Student: The target is a DUF3055 domain-containing protein from Bacillales: MKLDILLEEVERQQIGYHCIVSNSHRYDIAVTYSQQFLGKAMVTSIQNGRMVLLSQEDIGEEQYWATRLGIEVEDIEEFQSFFYMILQSQRLEEQY

The starting minibinder is: RESLREQLRRYLPDLSDESVERLLRAMPNPESVSFEVYREGNLTIYEFEFRDSGISLSVIVKGGSLTAEEVAELVLDQLEFLKENQ

Computed backbone of the complex, before any changes:
Amino acid sequence: MKLDILLEEVERQQIGYHCIVSNSHRYDIAVTYSQQFLGKAMVTSIQNGRMVLLSQEDIGEEQYWATRLGIEVEDIEEFQSFFYMILQSQRLEEQY
Amino acid sequence: RESLREQLRRYLPDLSDESVERLLRAMPNPESVSFEVYREGNLTIYEFEFRDSGISLSVIVKGGSLTAEEVAELVLDQLEFLKENQ
């Protein structure tokens, strides 16, 4: 029966561990992507244990994520570039 | 197919033989690991992909570059952290 084959699909979850280095700071960030997050990535600061769910639309909300993740003002621009990079859905799904 | 050792030599030619071996020993299955260095805007990304587990591990730096040895030490620190917290 062809319908038995529909149960062979498995959801893949990807996790990235990133060490982001600025001139004077080191940030250890974990990023988790799942379809359960409805197109957002879970971004966790290993240093303070806090998390945010981010989509590309949230990148401009720097007060929101910088405060929660403990990111210094001088490093916000680097993190915006980082977030744009990691929130490309095709790249996240191709990390298998 | 290019091995992880060959990728390390290509992207980090200044990396010492000792550091290459330290990195290879720190990885449980180096045959399933790939390494790439690329730029995105003003960022330089040093990225390892562990195909068996679906994990990626990266060092990301703005504007400047780390030496090959500094990259290796940061990656070894990340690998140690992951082993201790599993």

Tutor: Every structure and outcome here is a computer prediction, with no lab measurement behind it.

Student: The first round pairs D77Y with F81L. Binder Asp77 forms a salt bridge with target Arg26, and Phe81 rests against target Ile46. Is predicted binding tighter, looser or the same?

Tutor: Looser, so the starting design remains the reference, our best so far. Tyr77 hydrogen-bonds and packs with Arg26, but Leu81 loses Ile46, and binder Leu74 loses Arg26. Giving up either the charge pair or the ring at 81 could be responsible.

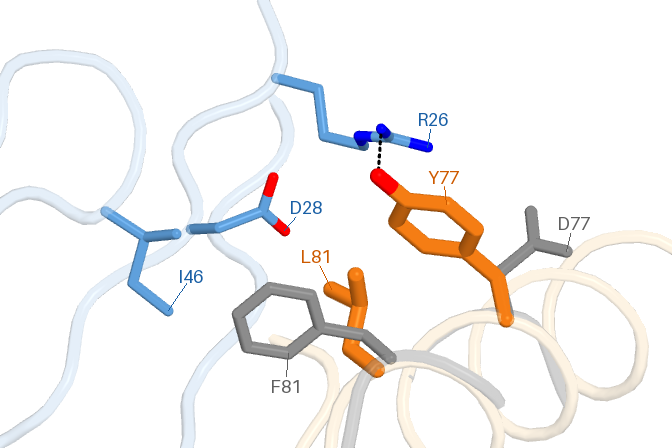
D77Y and F81L near target Arg26, Asp28 and Ile46, with old side chains gray, new ones orange and target residues blue. Only one of the repeated predictions is pictured each time, with dashes for its possible hydrogen bonds; the discussion ignores those that don't recur across predictions.

Student: Next come E40D, where Glu40 lies against target Met85, and D77V, at that same salt bridge. Is modelled binding stronger or weaker?

Tutor: Weaker. Asp40 keeps its contact, while Val77 only grazes target Arg26. Valine offers arginine neither charge nor a hydrogen bond, the likelier cause.

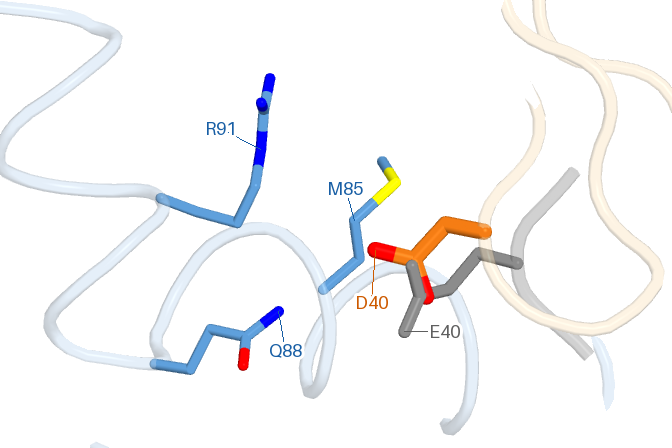
E40D near target Met85, Gln88 and Arg91.

Student: R51P and S53E replace loop residues with no steady target contact. Do they strengthen or weaken the predicted complex?

Tutor: They strengthen it, and this becomes the reference. Neither new residue makes steady contact, but binder Gly54 gains a backbone hydrogen bond with target Ile15. The altered loop may help position the third strand, which follows it.

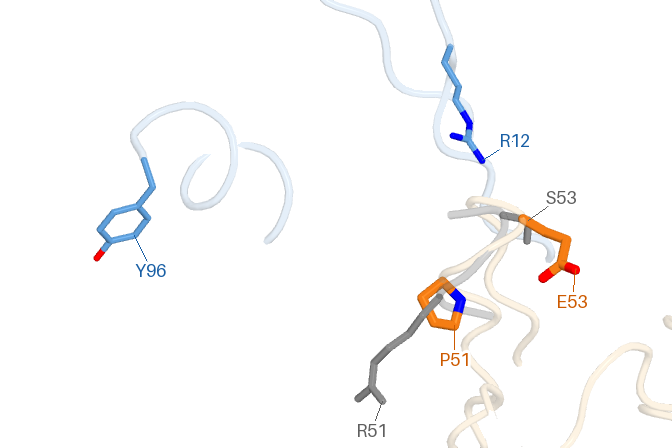
R51P and S53E with target Arg12 and Tyr96.

Student: Ile55 brushes target Ile15 and Tyr17, and Asp77 pairs with target Arg26. Would I55V with D77S make the binder better?

Tutor: Probably not; the prediction looks unchanged, so the reference stays. Val55 brushes only Ile15, and Ser77 hydrogen-bonds to Arg26. A small polar group apparently can stand in for the charge.

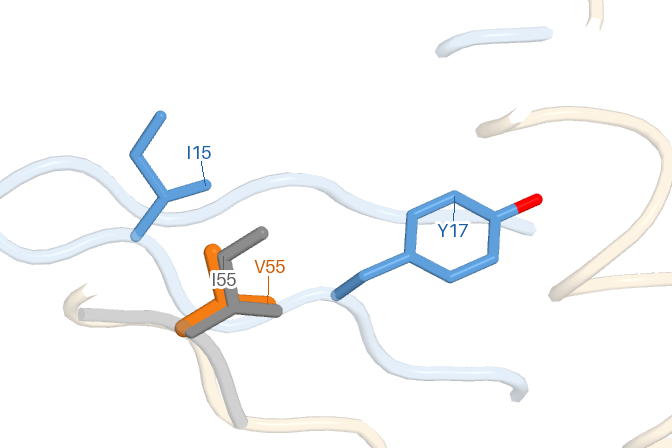
I55V beside target Ile15 and Tyr17.

Student: Ile45 packs against target Met85, and Val59 lightly touches target Cys19 and Val21. Would you expect I45G with V59F to loosen the hold?

Tutor: Yes, the predicted hold loosens greatly, and no reliable binding arrangement emerges. Glycine removes a hydrophobic contact and can destabilize a strand, while phenylalanine may crowd its neighbours. Either could do the damage.

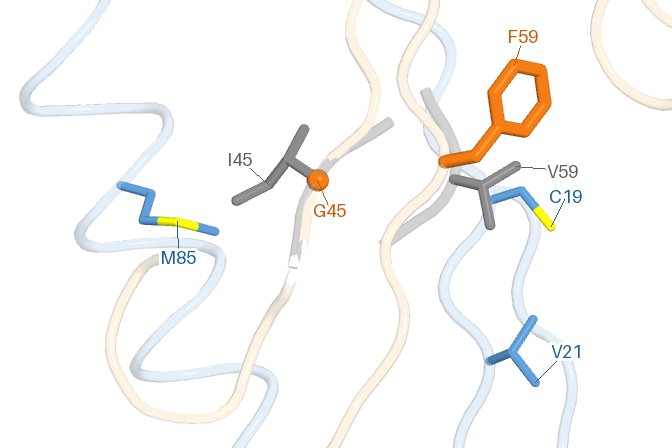
I45G and V59F with target Cys19, Val21 and Met85.

Student: Now S19N and K62P. Binder Ser19 has no steady target contact, and Lys62 lies against target Glu78. What is the predicted verdict?

Tutor: Tighter, giving a new reference. Asn19 stays off the interface, while Pro62 packs against target Ile20, Ser22 and Glu78. Binder Asn42 gains a hydrogen bond to Glu78, and Leu43 trades that residue for target Met85. Proline's compact ring plausibly suits the strand's end, though its effect isn't isolated.

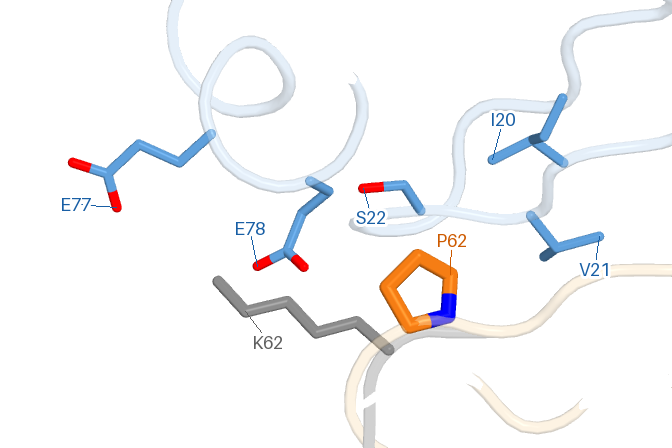
K62P among target Ile20, Val21, Ser22, Glu77 and Glu78.

Student: Leu12 lacks steady contact, and Leu57 packs against target Tyr17. With L12M and L57I, is computed binding stronger or weaker?

Tutor: Weaker. Met12 makes no steady contact, and Ile57 only skims Tyr17. Binder Leu66 gains target Val21, and binder Gln78 hydrogen-bonds to Tyr17's backbone, so the contacts don't clearly explain the decline.

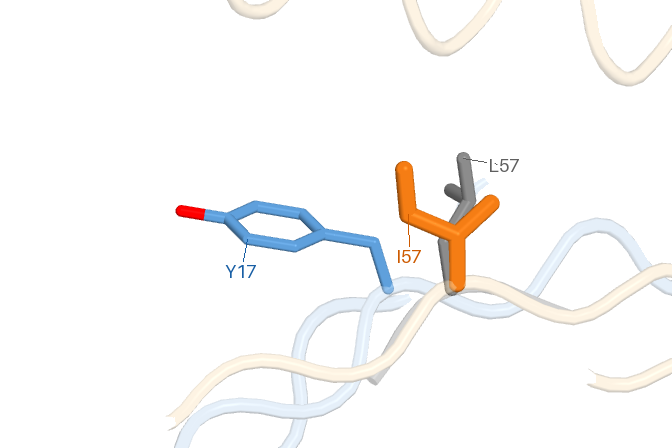
L57I beside target Tyr17.

Student: Ser56 makes backbone hydrogen bonds with target Ile15 and Tyr17, and Phe81 sits against target Ile46. What do S56T and F81Y do to the modelled complex?

Tutor: They strengthen it, and both enter the reference. Thr56 and Tyr81 keep the same contacts. Threonine generally favors strands and might steady the backbone pairing, but that is an inference.

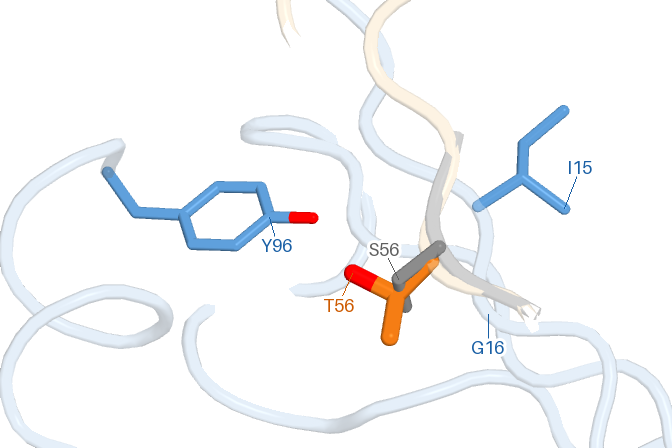
S56T with target Ile15, Gly16 and Tyr96.

Student: Here Ile55 packs against target Tyr17, and Val59 grazes target Cys19. Would I55V with V59Y improve the binder?

Tutor: Probably not; it looks far worse, with no dependable complex predicted. I55V was tolerated earlier, so suspicion falls on a second bulky ring at 59.

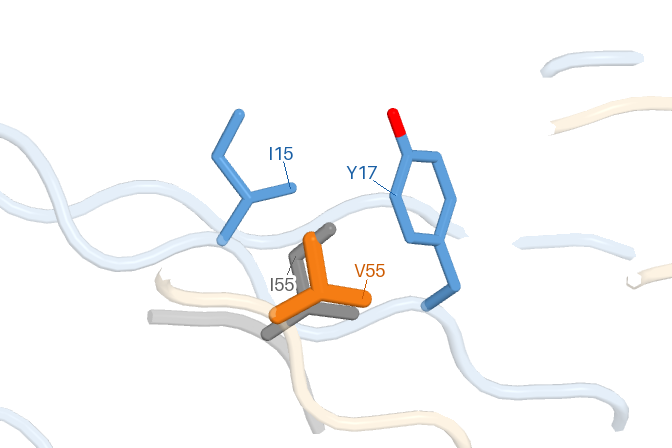
I55V near target Ile15 and Tyr17.

Student: Glu40 touches target Met85, and Tyr81 touches target Ile46. Should E40Q with Y81F loosen the hold?

Tutor: No, the predicted hold is about the same, and the reference stands. Both contacts survive, so neither the charge at 40 nor the hydroxyl at 81 seems essential.

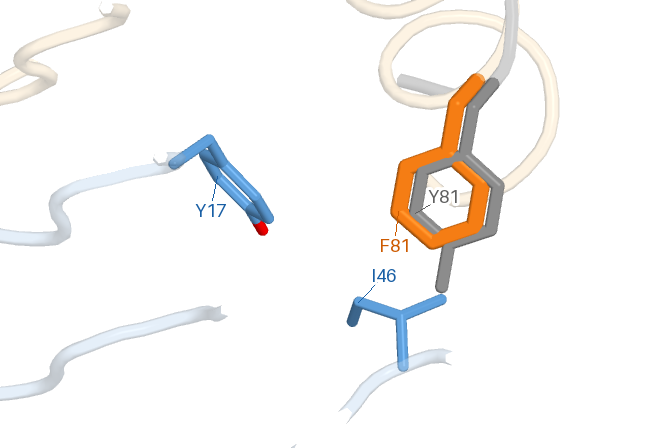
Y81F near target Tyr17 and Ile46.

Student: Leu74 packs against target Cys19 and Arg26, and Leu82 against target Tyr17. With L74F and L82I, is the prediction tighter, looser or the same?

Tutor: About the same, so neither is kept. The contacts persist, Phe74 adds target Val21, and binder Gln78 packs against Cys19. These helix positions seem to accept other hydrophobic shapes, though more contact brings no clear gain.

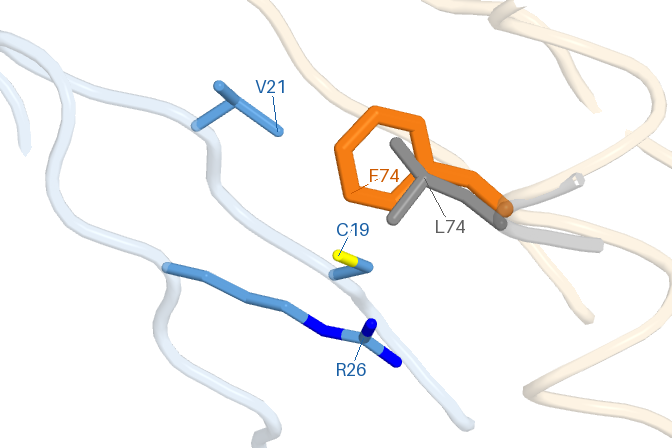
L74F with target Cys19, Val21 and Arg26.

Student: Ile60 packs against target His18, Ile20 and Phe82, and its backbone bonds to Cys19 and Val21. Binder Val61 brushes that same Val21. Do I60F and V61W give stronger or weaker predicted binding?

Tutor: Much weaker, and the binder finds no convincing placement. Two large rings probably overfill the space and disrupt the strand pairing, though their effects can't be separated.

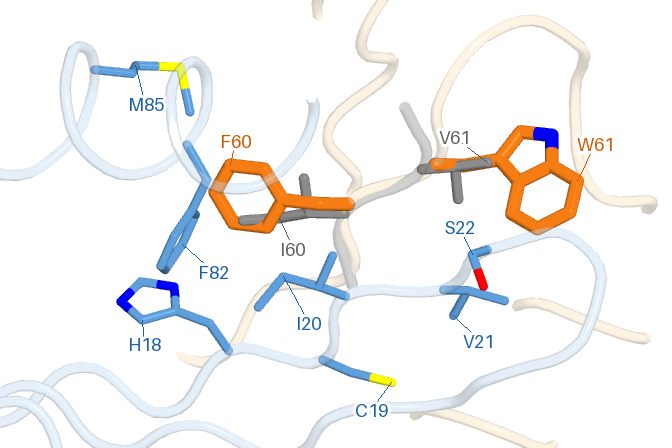
I60F and V61W along target His18 through Ser22, with Phe82 and Met85.

Student: Glu47 has no steady contact, and Ile55 rests on target Tyr17. Does E47Q with I55V strengthen or weaken the computed complex?

Tutor: It does neither, and the reference is retained. Gln47 just reaches target Arg91, and Val55 still packs against Tyr17. The shorter hydrophobic side chain seems sufficient.

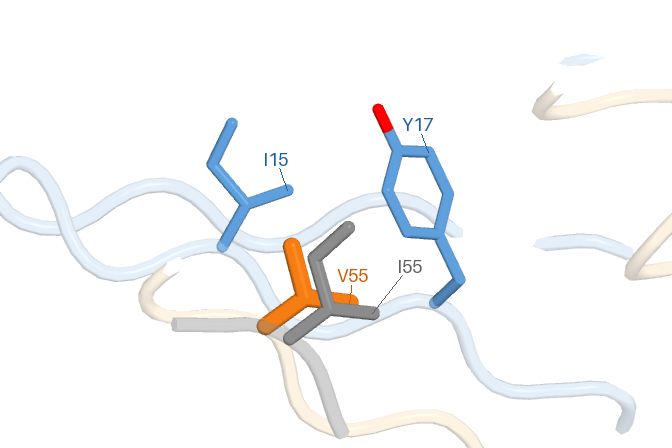
I55V next to target Ile15 and Tyr17.

Student: Glu49 makes no steady contact, and Val59 only skims target Cys19. Would E49Q with V59M make a better binder?

Tutor: Probably not; the prediction is far worse. Gln49 stays off the interface, Met59 still skims Cys19, and binder Leu57 gains packing on target Tyr17, none of which explains it. Every larger residue tried at 59 accompanies a steep drop, suggesting limited room, though each came with another replacement.

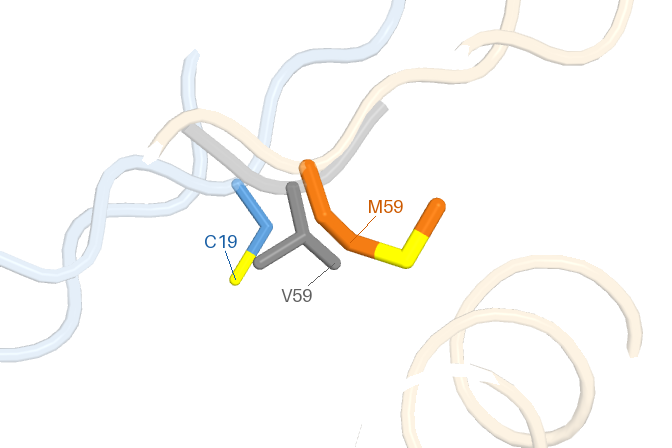
V59M beside target Cys19.

Student: Leu57 now grazes target Tyr17, and binder Gln78 brushes target Tyr17, His18 and Cys19. Would you expect L57V with Q78V to loosen the hold?

Tutor: No, the modelled hold is about unchanged, so the reference stays. Val57 grazes Tyr17, and Val78 brushes target Tyr17, Cys19 and Asp28. Such light contacts apparently leave some freedom.

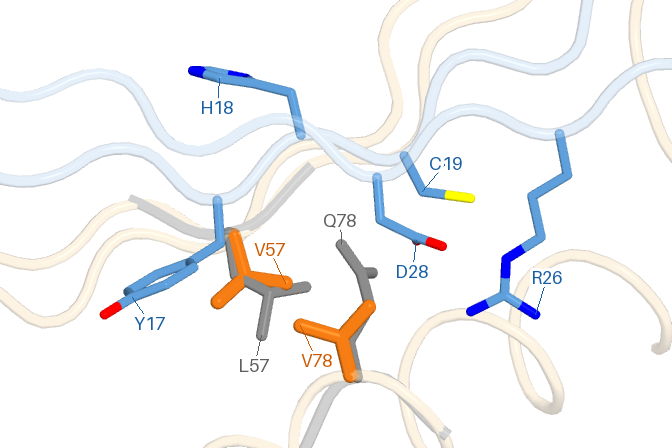
L57V and Q78V with target Tyr17, His18, Cys19, Arg26 and Asp28.

Student: Asn42 hydrogen-bonds to target Glu78, and Leu43 packs against target Ser81 and Met85. What is the predicted verdict on N42I with L43V?

Tutor: Far looser. Both positions lose steady contact. Isoleucine's side chain cannot donate that hydrogen bond, and valine is probably too short to reach the target's helix.

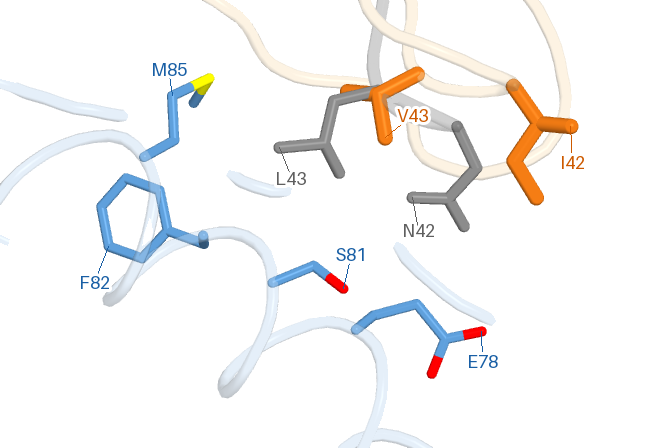
N42I and L43V with target Glu78, Ser81, Phe82 and Met85.

Student: Which design is best overall?

Tutor: The reference from round eight, carrying S19N, R51P, S53E, S56T, K62P and F81Y. It is predicted to bind far better than the start, with a confidently modelled interface.

Its sequence is: RESLREQLRRYLPDLSDENVERLLRAMPNPESVSFEVYREGNLTIYEFEFPDEGITLSVIVPGGSLTAEEVAELVLDQLEYLKENQ

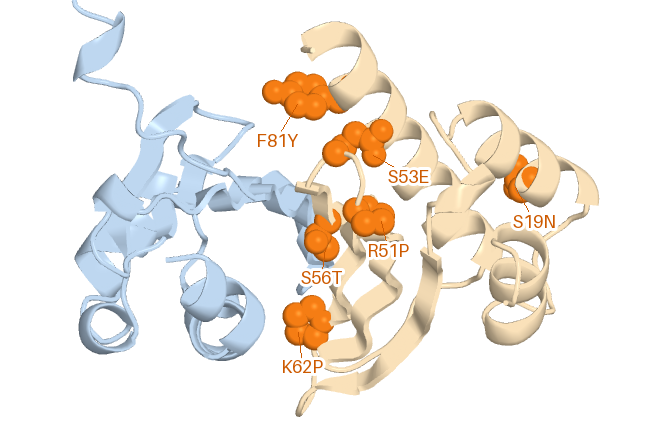
The final complex, with the target pale blue, the binder pale orange and side chains that differ from the start as orange spheres.

Student: What does this target want from a binder?

Tutor: The predictions favor a strand whose backbone pairs with target Ile15, Tyr17, Cys19 and Val21, through binder Gly54, Thr56, Ser58 and Ile60. Ser58 also hydrogen-bonds to target His18, Ile60 fits against His18, Ile20 and Phe82, and compact Pro62 closes the strand. Pro51 and Glu53 are favored as a pair in the preceding loop.

Along the target's helix, they favor hydrophobic Leu43 and Ile45 against Met85, and a hydrogen-bond donor at 42 for Glu78. They also favor an acidic or small polar residue at 77 for target Arg26, an aromatic ring at 81 for target Ile46, and hydrophobic residues at 55, 74 and 82, with some latitude in shape.

They argue against enlarging 59, placing rings at 60 and 61, shortening 43 or 45, and putting nonpolar residues at 42 or 77. All replacements came in pairs, so advice on any single position remains an inference.